# Interface mutations in a minibinder against a Nudix hydrolase domain-containing protein

The target was a Nudix hydrolase domain-containing protein from the Parcubacteria group.

Target sequence: MDNKLFQVSIKGLIIKENKILLLHEKKDTWDLPGGRLQHGESFEQTLERECEEEMGVKCEVLDKQPTFSWIAEDSIGNWRVMLCFRIKLEHFNFRYSDECIGYDFFNKSTINTINVVPQIKRLKEFLQS

Starting minibinder sequence: RDDDDDDRRLRIRLTAFPDDDDTPNTVTVVARPPPGNGYAELDLDDPALDWTDVSAVVVEALPV

Structure prediction before any mutation:
Amino acid sequence: MDNKLFQVSIKGLIIKENKILLLHEKKDTWDLPGGRLQHGESFEQTLERECEEEMGVKCEVLDKQPTFSWIAEDSIGNWRVMLCFRIKLEHFNFRYSDECIGYDFFNKSTINTINVVPQIKRLKEFLQS
Amino acid sequence: RDDDDDDRRLRIRLTAFPDDDDTPNTVTVVARPPPGNGYAELDLDDPALDWTDVSAVVVEALPV
């Protein structure tokens, strides 16, 4: 069954000291914390579950509106809707999931030097000059 | 006269259901991903909506 699907994912934007937190994945790619919205979860519940799974940490959603949202097409033509909310983490002493090998904070300049999809680079517009 | 024949244009309706789902939150946007990037930004900035209480989302592709 090869139905094309719309997928909804909830991402967390953590800004600390004018830098954005990204997780380092095993394929030497970088991404925001978060993941797929599951049936019956609120967006906040999704972020809480994903932060616990990926980093072993509690989060708090800071804004009622998504800060940045996009739709992207994957390699097989399915559409993915991403909703990105400002969050804060209780601490940064993480316990990673299988796919995550680290994290770092990126400013407007350094976010351009890493392997990350173009829409995540747009998040630098939410940093102060 | 300058009508774009754009086969990648999507009209997306997101319907978000609060825990009391008699009053859904609905946003409709048009997305046109540019060639080569494969993404389009969605303008979902509606201050009347509270996205943190949403328990379900329906995403629909609509006729443009």
């Amino acid at each position: 069954m090869d139905n094309k699907l719309f997928q909804v994912s909830i991402k967390g934007l953590i800004i600390k000291e004018n830098k954005i937190l990204l997780l380092h994945e095993k394929k030497d790619t970088w991404d925001l914390p978060g993941g797929r919205l599951q049936h019956g979860e609120s967006f906040e519940q999704t972020l809480e579950r994903e932060c616990e799974e990926e980093m072993g940490v509690k989060c708090e959603v800071l804004d009622k509106q998504p800060t940045f949202s996009w739709i992207a097409e994957d390699s097989i033509g399915n559409w993915r809707v991403m909703l990105c909310f400002r969050i804060k983490l209780e601490h940064f002493n993480f316990r990673y999931s299988d796919e995550c090998i680290g994290y770092d904070f990126f400013n407007k300049s350094t976010i351009n030097t890493i392997n990350v999809v173009p829409q995540i680079k747009r998040l630098k517009e939410f940093l102060q000059s | 006269r300058d009508d774009d024949d754009d086969d990648r244009r999507l009209r997306i309706r997101l319907t978000a259901f609060p825990d009391d789902d008699d009053t859904p939150n609905t946003v409709t946007v048009v997305a046109r991903p540019p060639p080569g990037n494969g993404y389009a930004e969605l303008d979902l900035d509606d201050p009347a909506l509270d996205w943190t209480d949403v328990s379900a989302v329906v995403v629909e592709a609509l006729p443009v």

All structures and binding effects described here were predicted by computation, and none were measured.

## The binder's C-terminal end

The first round combined D53K and A61L. In the binder, loop residue Asp53 had no stable contact with the target, while Ala61, on the third strand, lay against the target's Phe6. Predicted affinity increased greatly, and the double mutant became the parent sequence. Lys53 also stayed free of the target, whereas Leu61 met target Trp79, and binder Pro34 gained a contact with target Ala72. A larger hydrophobic side chain beside the indole may have helped, but neither mutation was tested alone.

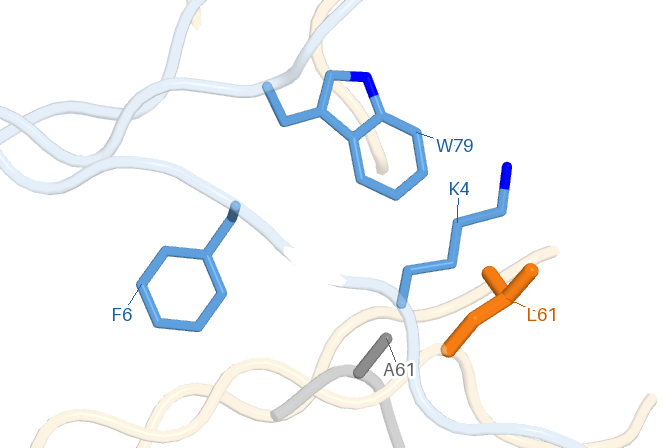
A61L with target Lys4, Phe6 and Trp79, showing the old side chain in gray, the new one in orange and target residues in blue. Each close-up shows one of several predicted models, with close polar atoms joined by dashes; some don't hold up in repeat predictions, and the text doesn't count them.

Round 2 introduced P63I at a binder proline that made no lasting contact with the target. The modelled interface was essentially unchanged, and the parent sequence was retained. Binder Leu10 picked up contacts with target Phe6 and Ile71, but Ile63 itself remained unengaged, which probably explained the indifference.

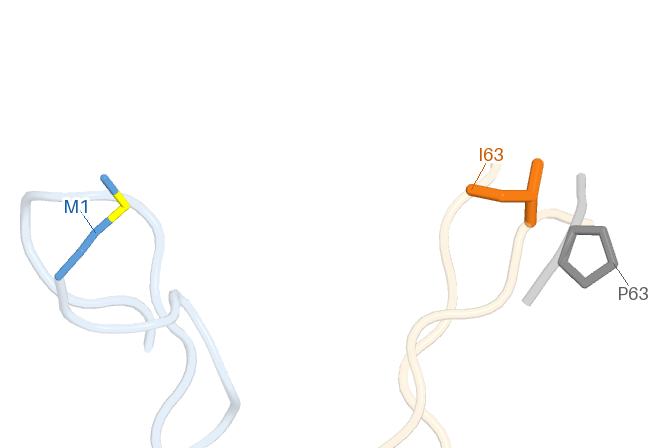
P63I, shown with target Met1.

## Loops near target Glu73 and Trp79

In round 3, G38L replaced a binder glycine that only grazed target Ala72 and Glu73. Predicted affinity decreased, so glycine stayed. Leu38 formed a backbone hydrogen bond with target Glu73, but the binder's Pro33 lost target Trp79, and its Pro34 lost target Ile71 and Ala72. Glycine allows backbone angles that leucine disfavors, and the loop may have needed them to position its prolines.

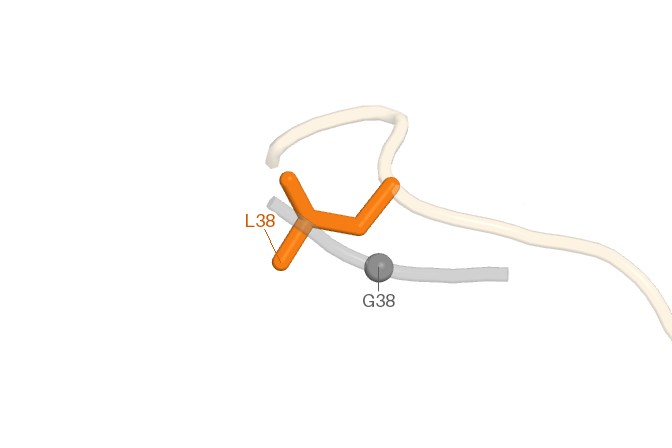
G38L, with no target residue near enough to draw.

Binder Arg8, mutated by R8V in round 4, had made only marginal contact with target Trp79. The modelled interface deteriorated, and the mutation was dropped. Val8 had no persistent partner. The loss of a long cationic side chain near an aromatic ring may have mattered, although so faint a contact offered little explanation.

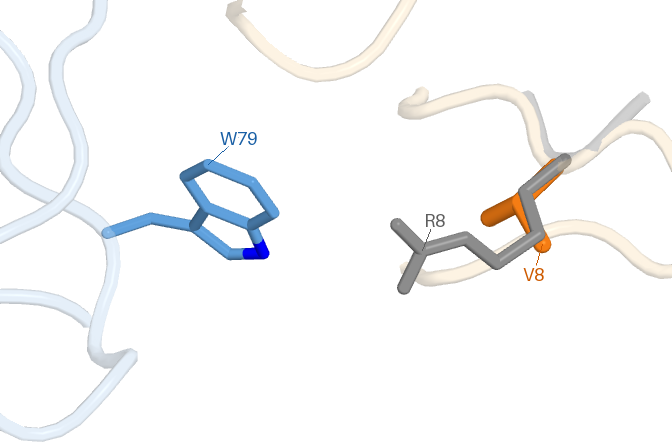
R8V beside target Trp79.

## The hydrophobic face and the adjoining strand

Round 5 tested V57F on the binder's third strand, where valine rested on target Val8. Predicted affinity decreased sharply, and the parent sequence stood. Phe57 reached target Val8, Phe43, Val81 and Leu83, and further contacts appeared along the preceding binder loop. The ring suited these hydrophobic neighbors chemically but was probably too bulky to fit without strain, so touching more of the target brought no benefit.

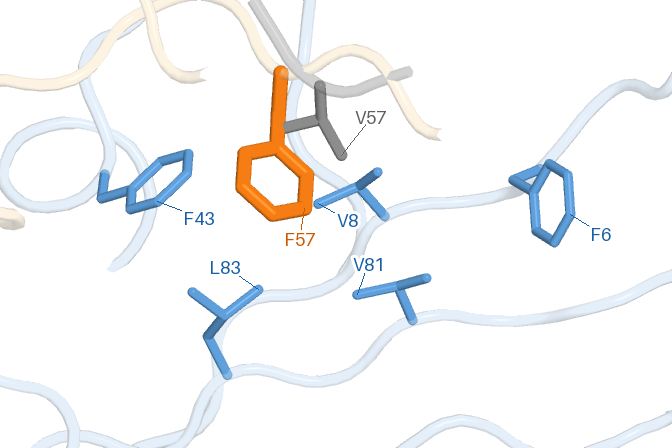
V57F among target Phe6, Val8, Phe43, Val81 and Leu83.

In round 6, A40L altered a binder residue whose backbone was hydrogen-bonded to that of target Ile71. Predicted affinity held about level, and alanine was kept. Leu40 made the same bond and added no packing, suggesting that extra hydrophobic bulk alone had little to offer here.

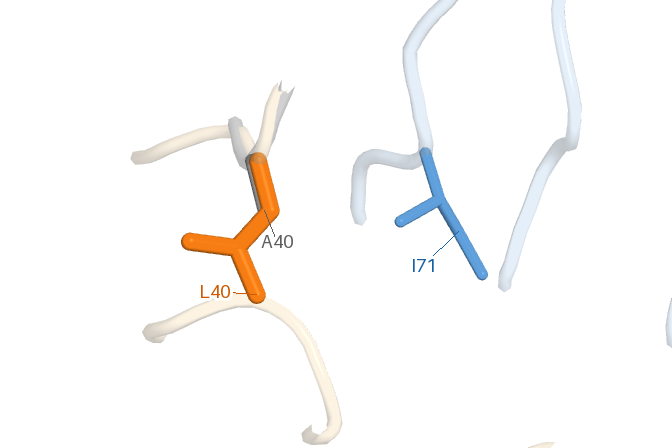
A40L next to target Ile71.

Round 7 brought L42E. Binder Leu42 shared a backbone hydrogen bond with target Ser69 and nestled against Ser69, Trp70 and Ile71 of that strand. The modelled interface deteriorated severely, and the variant was discarded. It could not be placed reliably on the target, so its contacts were unknown. The likely cause was the cost of burying a carboxylate where a nonpolar side chain had fitted.

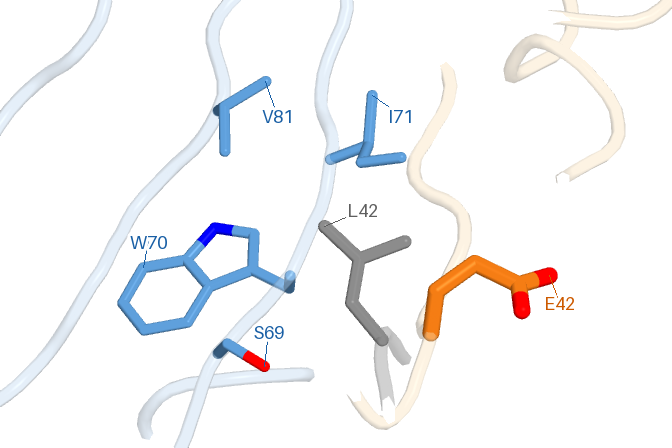
L42E, shown with target Ser69, Trp70, Ile71 and Val81.

Round 8 returned to binder Val57 and its contact with target Val8, this time with V57I. Predicted affinity increased, and the mutation entered the parent sequence. Ile57 kept that contact and also reached target Phe43. Isoleucine preserves valine's β-branching while adding a single carbon, apparently enough to fill space without the crowding inferred for phenylalanine.

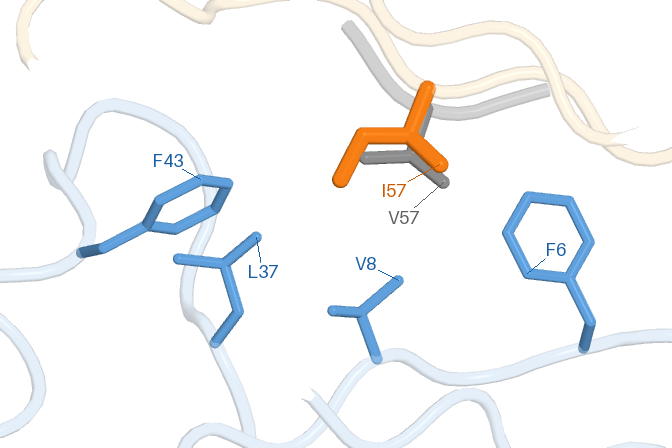
V57I among target Phe6, Val8, Leu37 and Phe43.

## The long binder loop

In round 9, Y39M removed a binder aromatic ring that lay against target Trp70, Pro118 and Gln119. The modelled interface deteriorated, and tyrosine was retained. Met39 still touched target Trp70 and Gln119 and added Ala72, but lost Pro118. A broad, rigid ring probably bridged the target's strand and helix better than a flexible chain could.

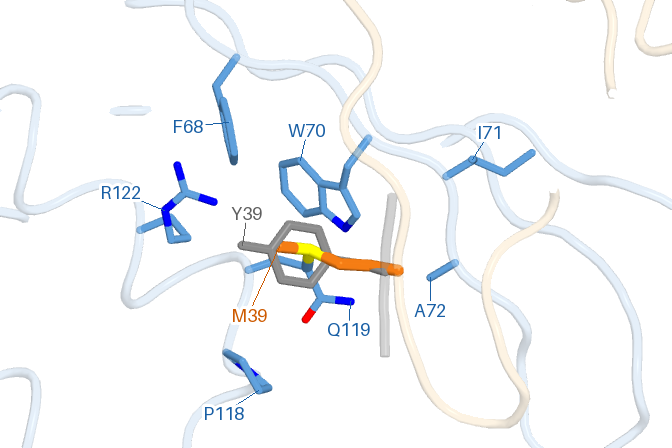
Y39M with target Phe68, Trp70, Ile71, Ala72, Pro118, Gln119 and Arg122.

Round 10 paired L10A with L44Y. Leu10, on the binder's first strand, leaned on target Trp79, while binder Leu44 merely brushed target Ser69 and Leu83. A large decrease in predicted affinity followed, and neither mutation was kept. Ala10 had no stable contact. Tyr44 packed against target Pro66 and Ser69 and hydrogen-bonded to the latter, but binder Pro34 lost target Ile71, and binder Tyr39 lost target Pro118. Lost packing at position 10, a loop disturbed by tyrosine, or both could have been responsible.

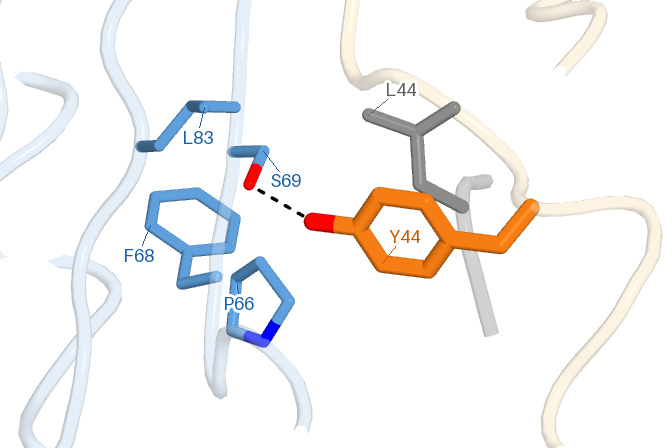
L44Y with target Pro66, Phe68, Ser69 and Leu83.

The mutation in round 11 was W51F, at a binder tryptophan that contacted target Phe43, Lys64, Gln65 and Pro66. There was no appreciable change in predicted affinity, and tryptophan stayed. Phe51 kept those partners, added target Phe85 and formed a backbone hydrogen bond with target Lys64. The smaller aromatic ring seemed an adequate substitute.

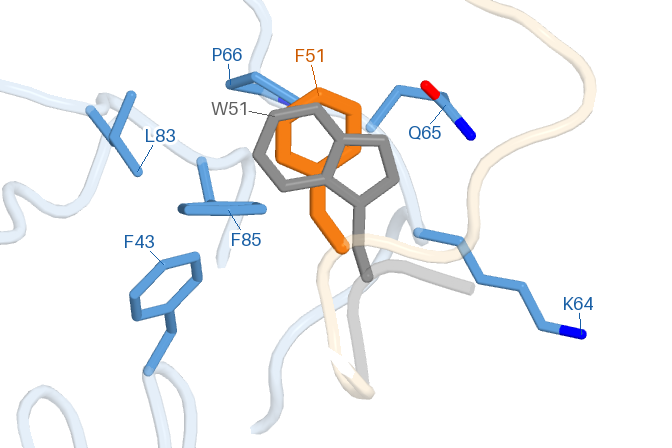
W51F with target Phe43, Lys64, Gln65, Pro66, Leu83 and Phe85.

## Backbone pairing with target Ser69 and Ile71

Round 12 applied A40I to the binder alanine that paired through its backbone with target Ile71. The modelled interface improved, and Ile40 was carried into the parent sequence. The hydrogen bond persisted with no new packing, so the contacts did not explain the gain. Since leucine had been neutral, β-branching may have favored the extended backbone needed to lie alongside a target strand.

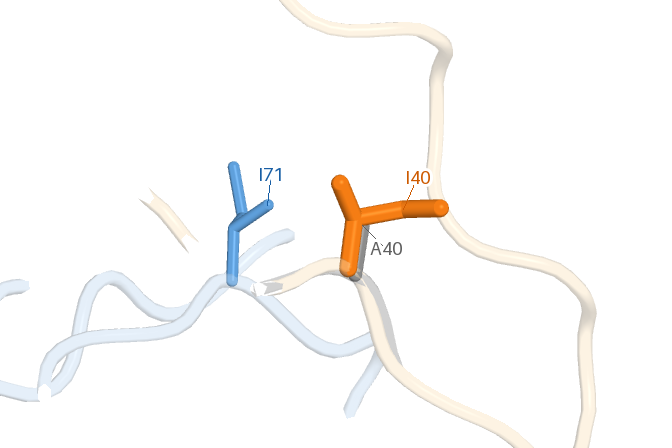
A40I next to target Ile71.

In round 13, L42I changed the binder leucine that hydrogen-bonded to target Ser69 and sat against target Ser69, Trp70 and Ile71. Predicted affinity decreased, leaving leucine in place. Ile42 preserved all of these interactions, so the difference presumably lay in finer details of fit. Taken with the glutamate result, this suggested that the site preferred both leucine's hydrophobicity and its shape.

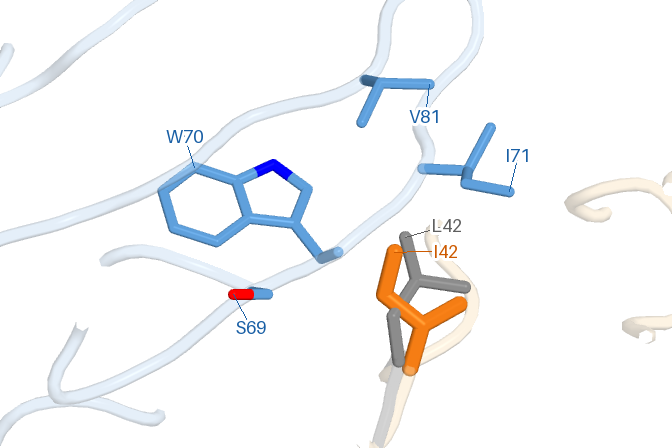
L42I with target Ser69, Trp70, Ile71 and Val81.

## The patch around target Phe43 and Pro66

Round 14 repeated W51F in the parent sequence now carrying Ile40, where binder Trp51 still lay against target Phe43, Lys64, Gln65 and Pro66. The modelled interface again neither improved nor deteriorated, and the mutation was not adopted. Phe51 made a backbone hydrogen bond with target Lys64 and touched target Gln65, Pro66 and Phe85. Target Phe43 was contacted instead by binder Leu14, while binder Asp19 came near the like-charged target Glu44. These gains and losses may have balanced out.

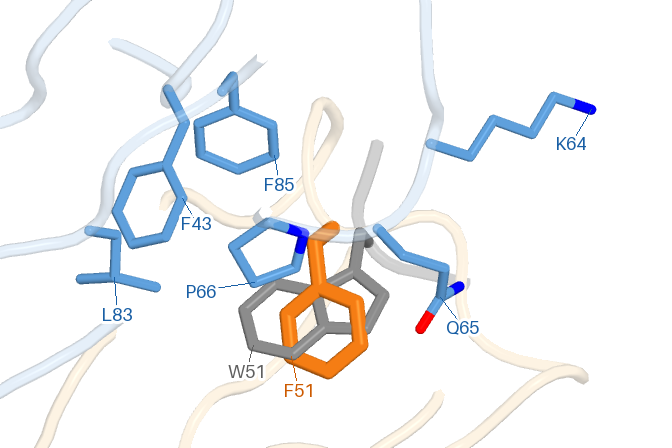
W51F amid target Phe43, Lys64, Gln65, Pro66, Leu83 and Phe85.

In round 15, W51V put a small aliphatic residue in place of the same tryptophan. Predicted affinity decreased steeply, and the parent sequence was kept. No dependable binding arrangement emerged for the variant. Given that phenylalanine had been tolerated twice, valine was probably too short to span the space between target Phe43 and the target loop from Lys64 to Pro66.

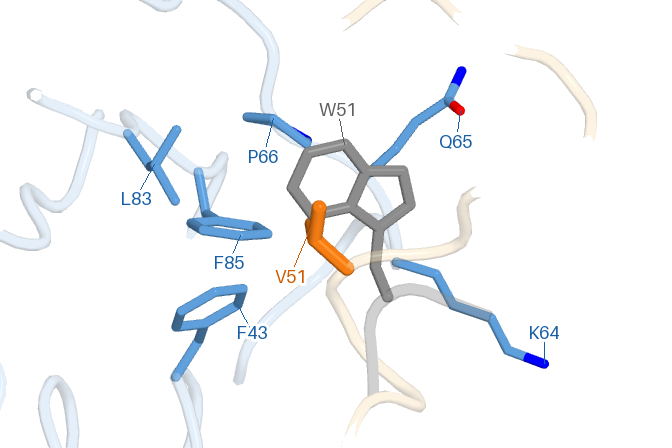
W51V laid onto the earlier design's pose, with target Phe43, Lys64, Gln65, Pro66, Leu83 and Phe85.

## Loop residues along the target strand

Round 16 examined P34N, at a binder proline tucked against target Ile71, Ala72 and Trp79. The modelled interface deteriorated markedly, and proline was retained. Asn34 found no stable partner and the binder shifted, separating its Leu10, Tyr39 and Trp51 from target Trp79, Pro118 and Lys64, respectively. Proline likely supplied both a nonpolar surface and a backbone constraint, neither of which the polar, more flexible asparagine could provide.

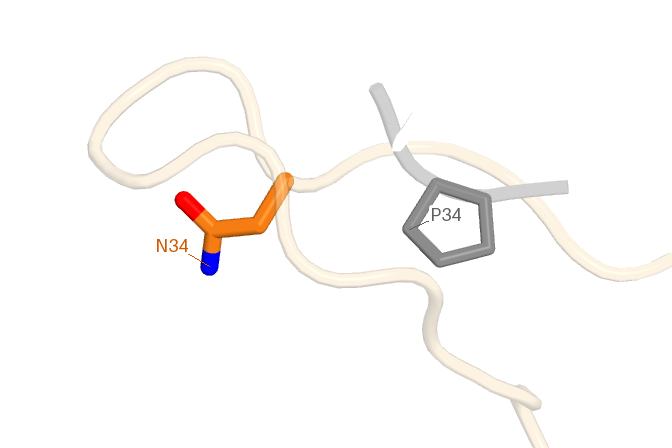
P34N with the old binder laid onto the new pose and no target residue close enough to draw.

In round 17, I40D replaced the binder isoleucine whose backbone bonded to target Ile71. The result was a decrease in predicted affinity, and isoleucine stayed. Asp40 kept the hydrogen bond, as had every residue tried there. Aspartate is a poor strand former, which fitted the idea that backbone preference governed this position, although its charge may also have contributed.

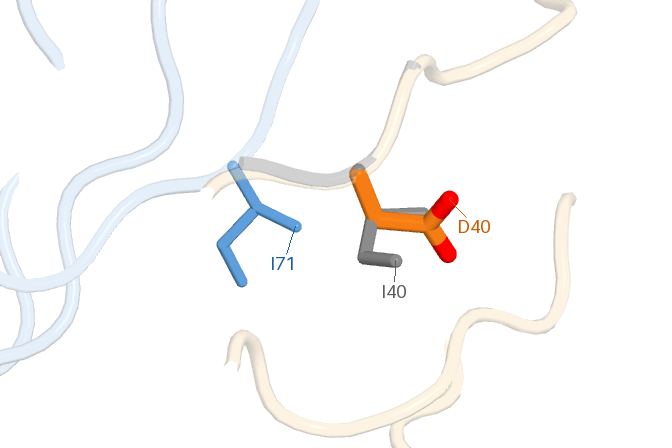
I40D next to target Ile71.

Round 18 made the mutation L44I, where the binder's leucine had only glancing contact with target Ser69 and Leu83. Predicted affinity decreased greatly, and the variant was set aside. Ile44 met target Pro66, and some contacts formed elsewhere, but binder Tyr39 lost target Pro118 and binder Trp51 lost target Phe43. Branching close to the backbone may have reshaped the loop between these two aromatic residues.

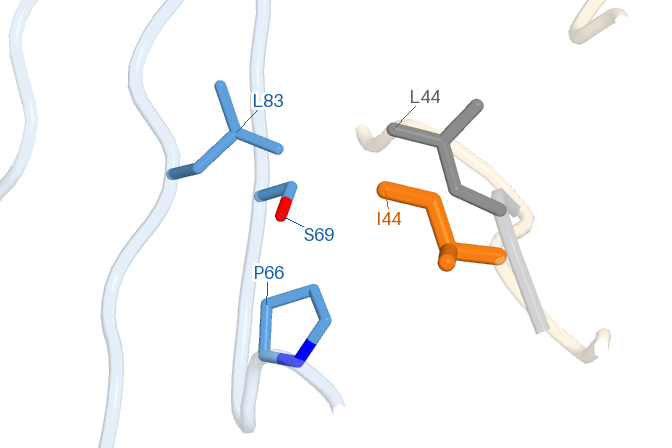
L44I with target Pro66, Ser69 and Leu83.

Round 19 combined G38E and S55T. Binder Gly38 skimmed target Ala72 and Glu73, and Ser55, on the binder's third strand, had no consistent target contact. The modelled interface deteriorated, and both mutations were dropped. Glu38 stayed just as peripheral and Thr55 gained no partner, so the contacts gave no explanation. Lost glycine flexibility would agree with round 3, and repulsion from target Glu73 was possible, but an effect of Thr55 could not be excluded.

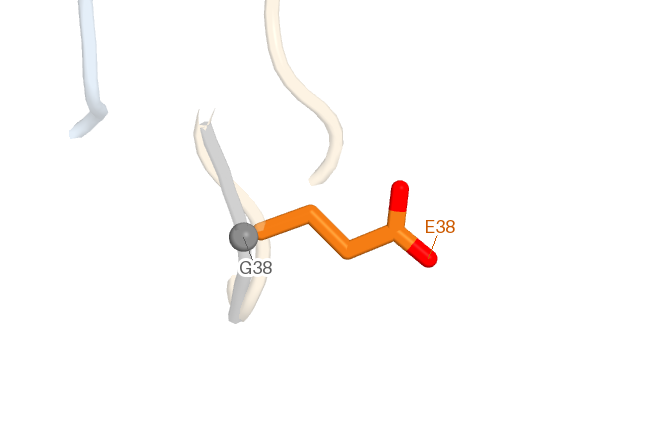
G38E, with no target residue within drawing range.

## The interface as a whole

The best design came from round 12 and carried D53K, A61L, V57I and A40I. Its predicted affinity was far higher than that of the starting design, and its interface was modelled with confidence.

Final minibinder sequence: RDDDDDDRRLRIRLTAFPDDDDTPNTVTVVARPPPGNGYIELDLDDPALDWTKVSAIVVELLPV

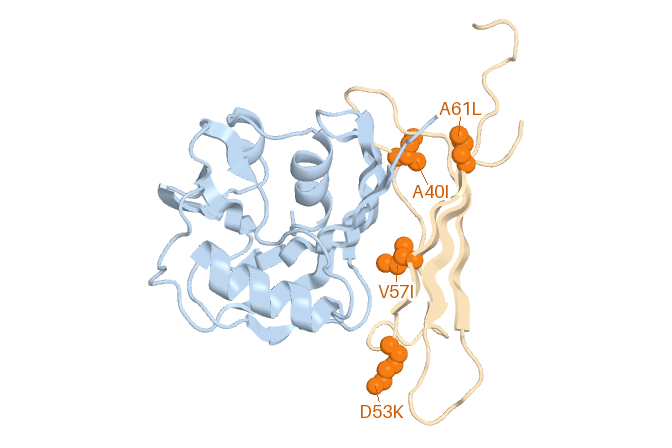
The final complex, with the target in pale blue, the binder in pale orange and the side chains that differ from the start as orange spheres.

The predictions favored a binder loop that paired with the target's backbone at Ile71 and Ser69, through isoleucine at binder position 40 and leucine at 42. Around this pairing they favored proline at 34 against target Trp79, tyrosine at 39 between target Trp70 and Pro118, and tryptophan or phenylalanine at 51 beside target Pro66. On the hydrophobic face, binder position 57 was best filled by isoleucine, which reached target Val8 and Phe43.

Binder Leu10, Val54 and Val59 covered target Trp79, Phe43 and Phe6, respectively, and binder Glu41 formed a salt bridge with target Arg122, although none of these was tested individually. The binder's Lys53 and Leu61 were supported only as a pair, and neither was among the main contacts of the final model.

The predictions disfavored acidic residues at binder positions 40 and 42, a bulky ring at 57, a small side chain at 51, and flexible replacements at 34 and 39. They also favored leaving the binder's Arg8, Gly38 and Leu44 alone despite their faint contacts. Shape appeared to matter alongside hydrophobicity, since isoleucine increased predicted affinity at positions 40 and 57 but decreased it at 42 and, greatly, at 44.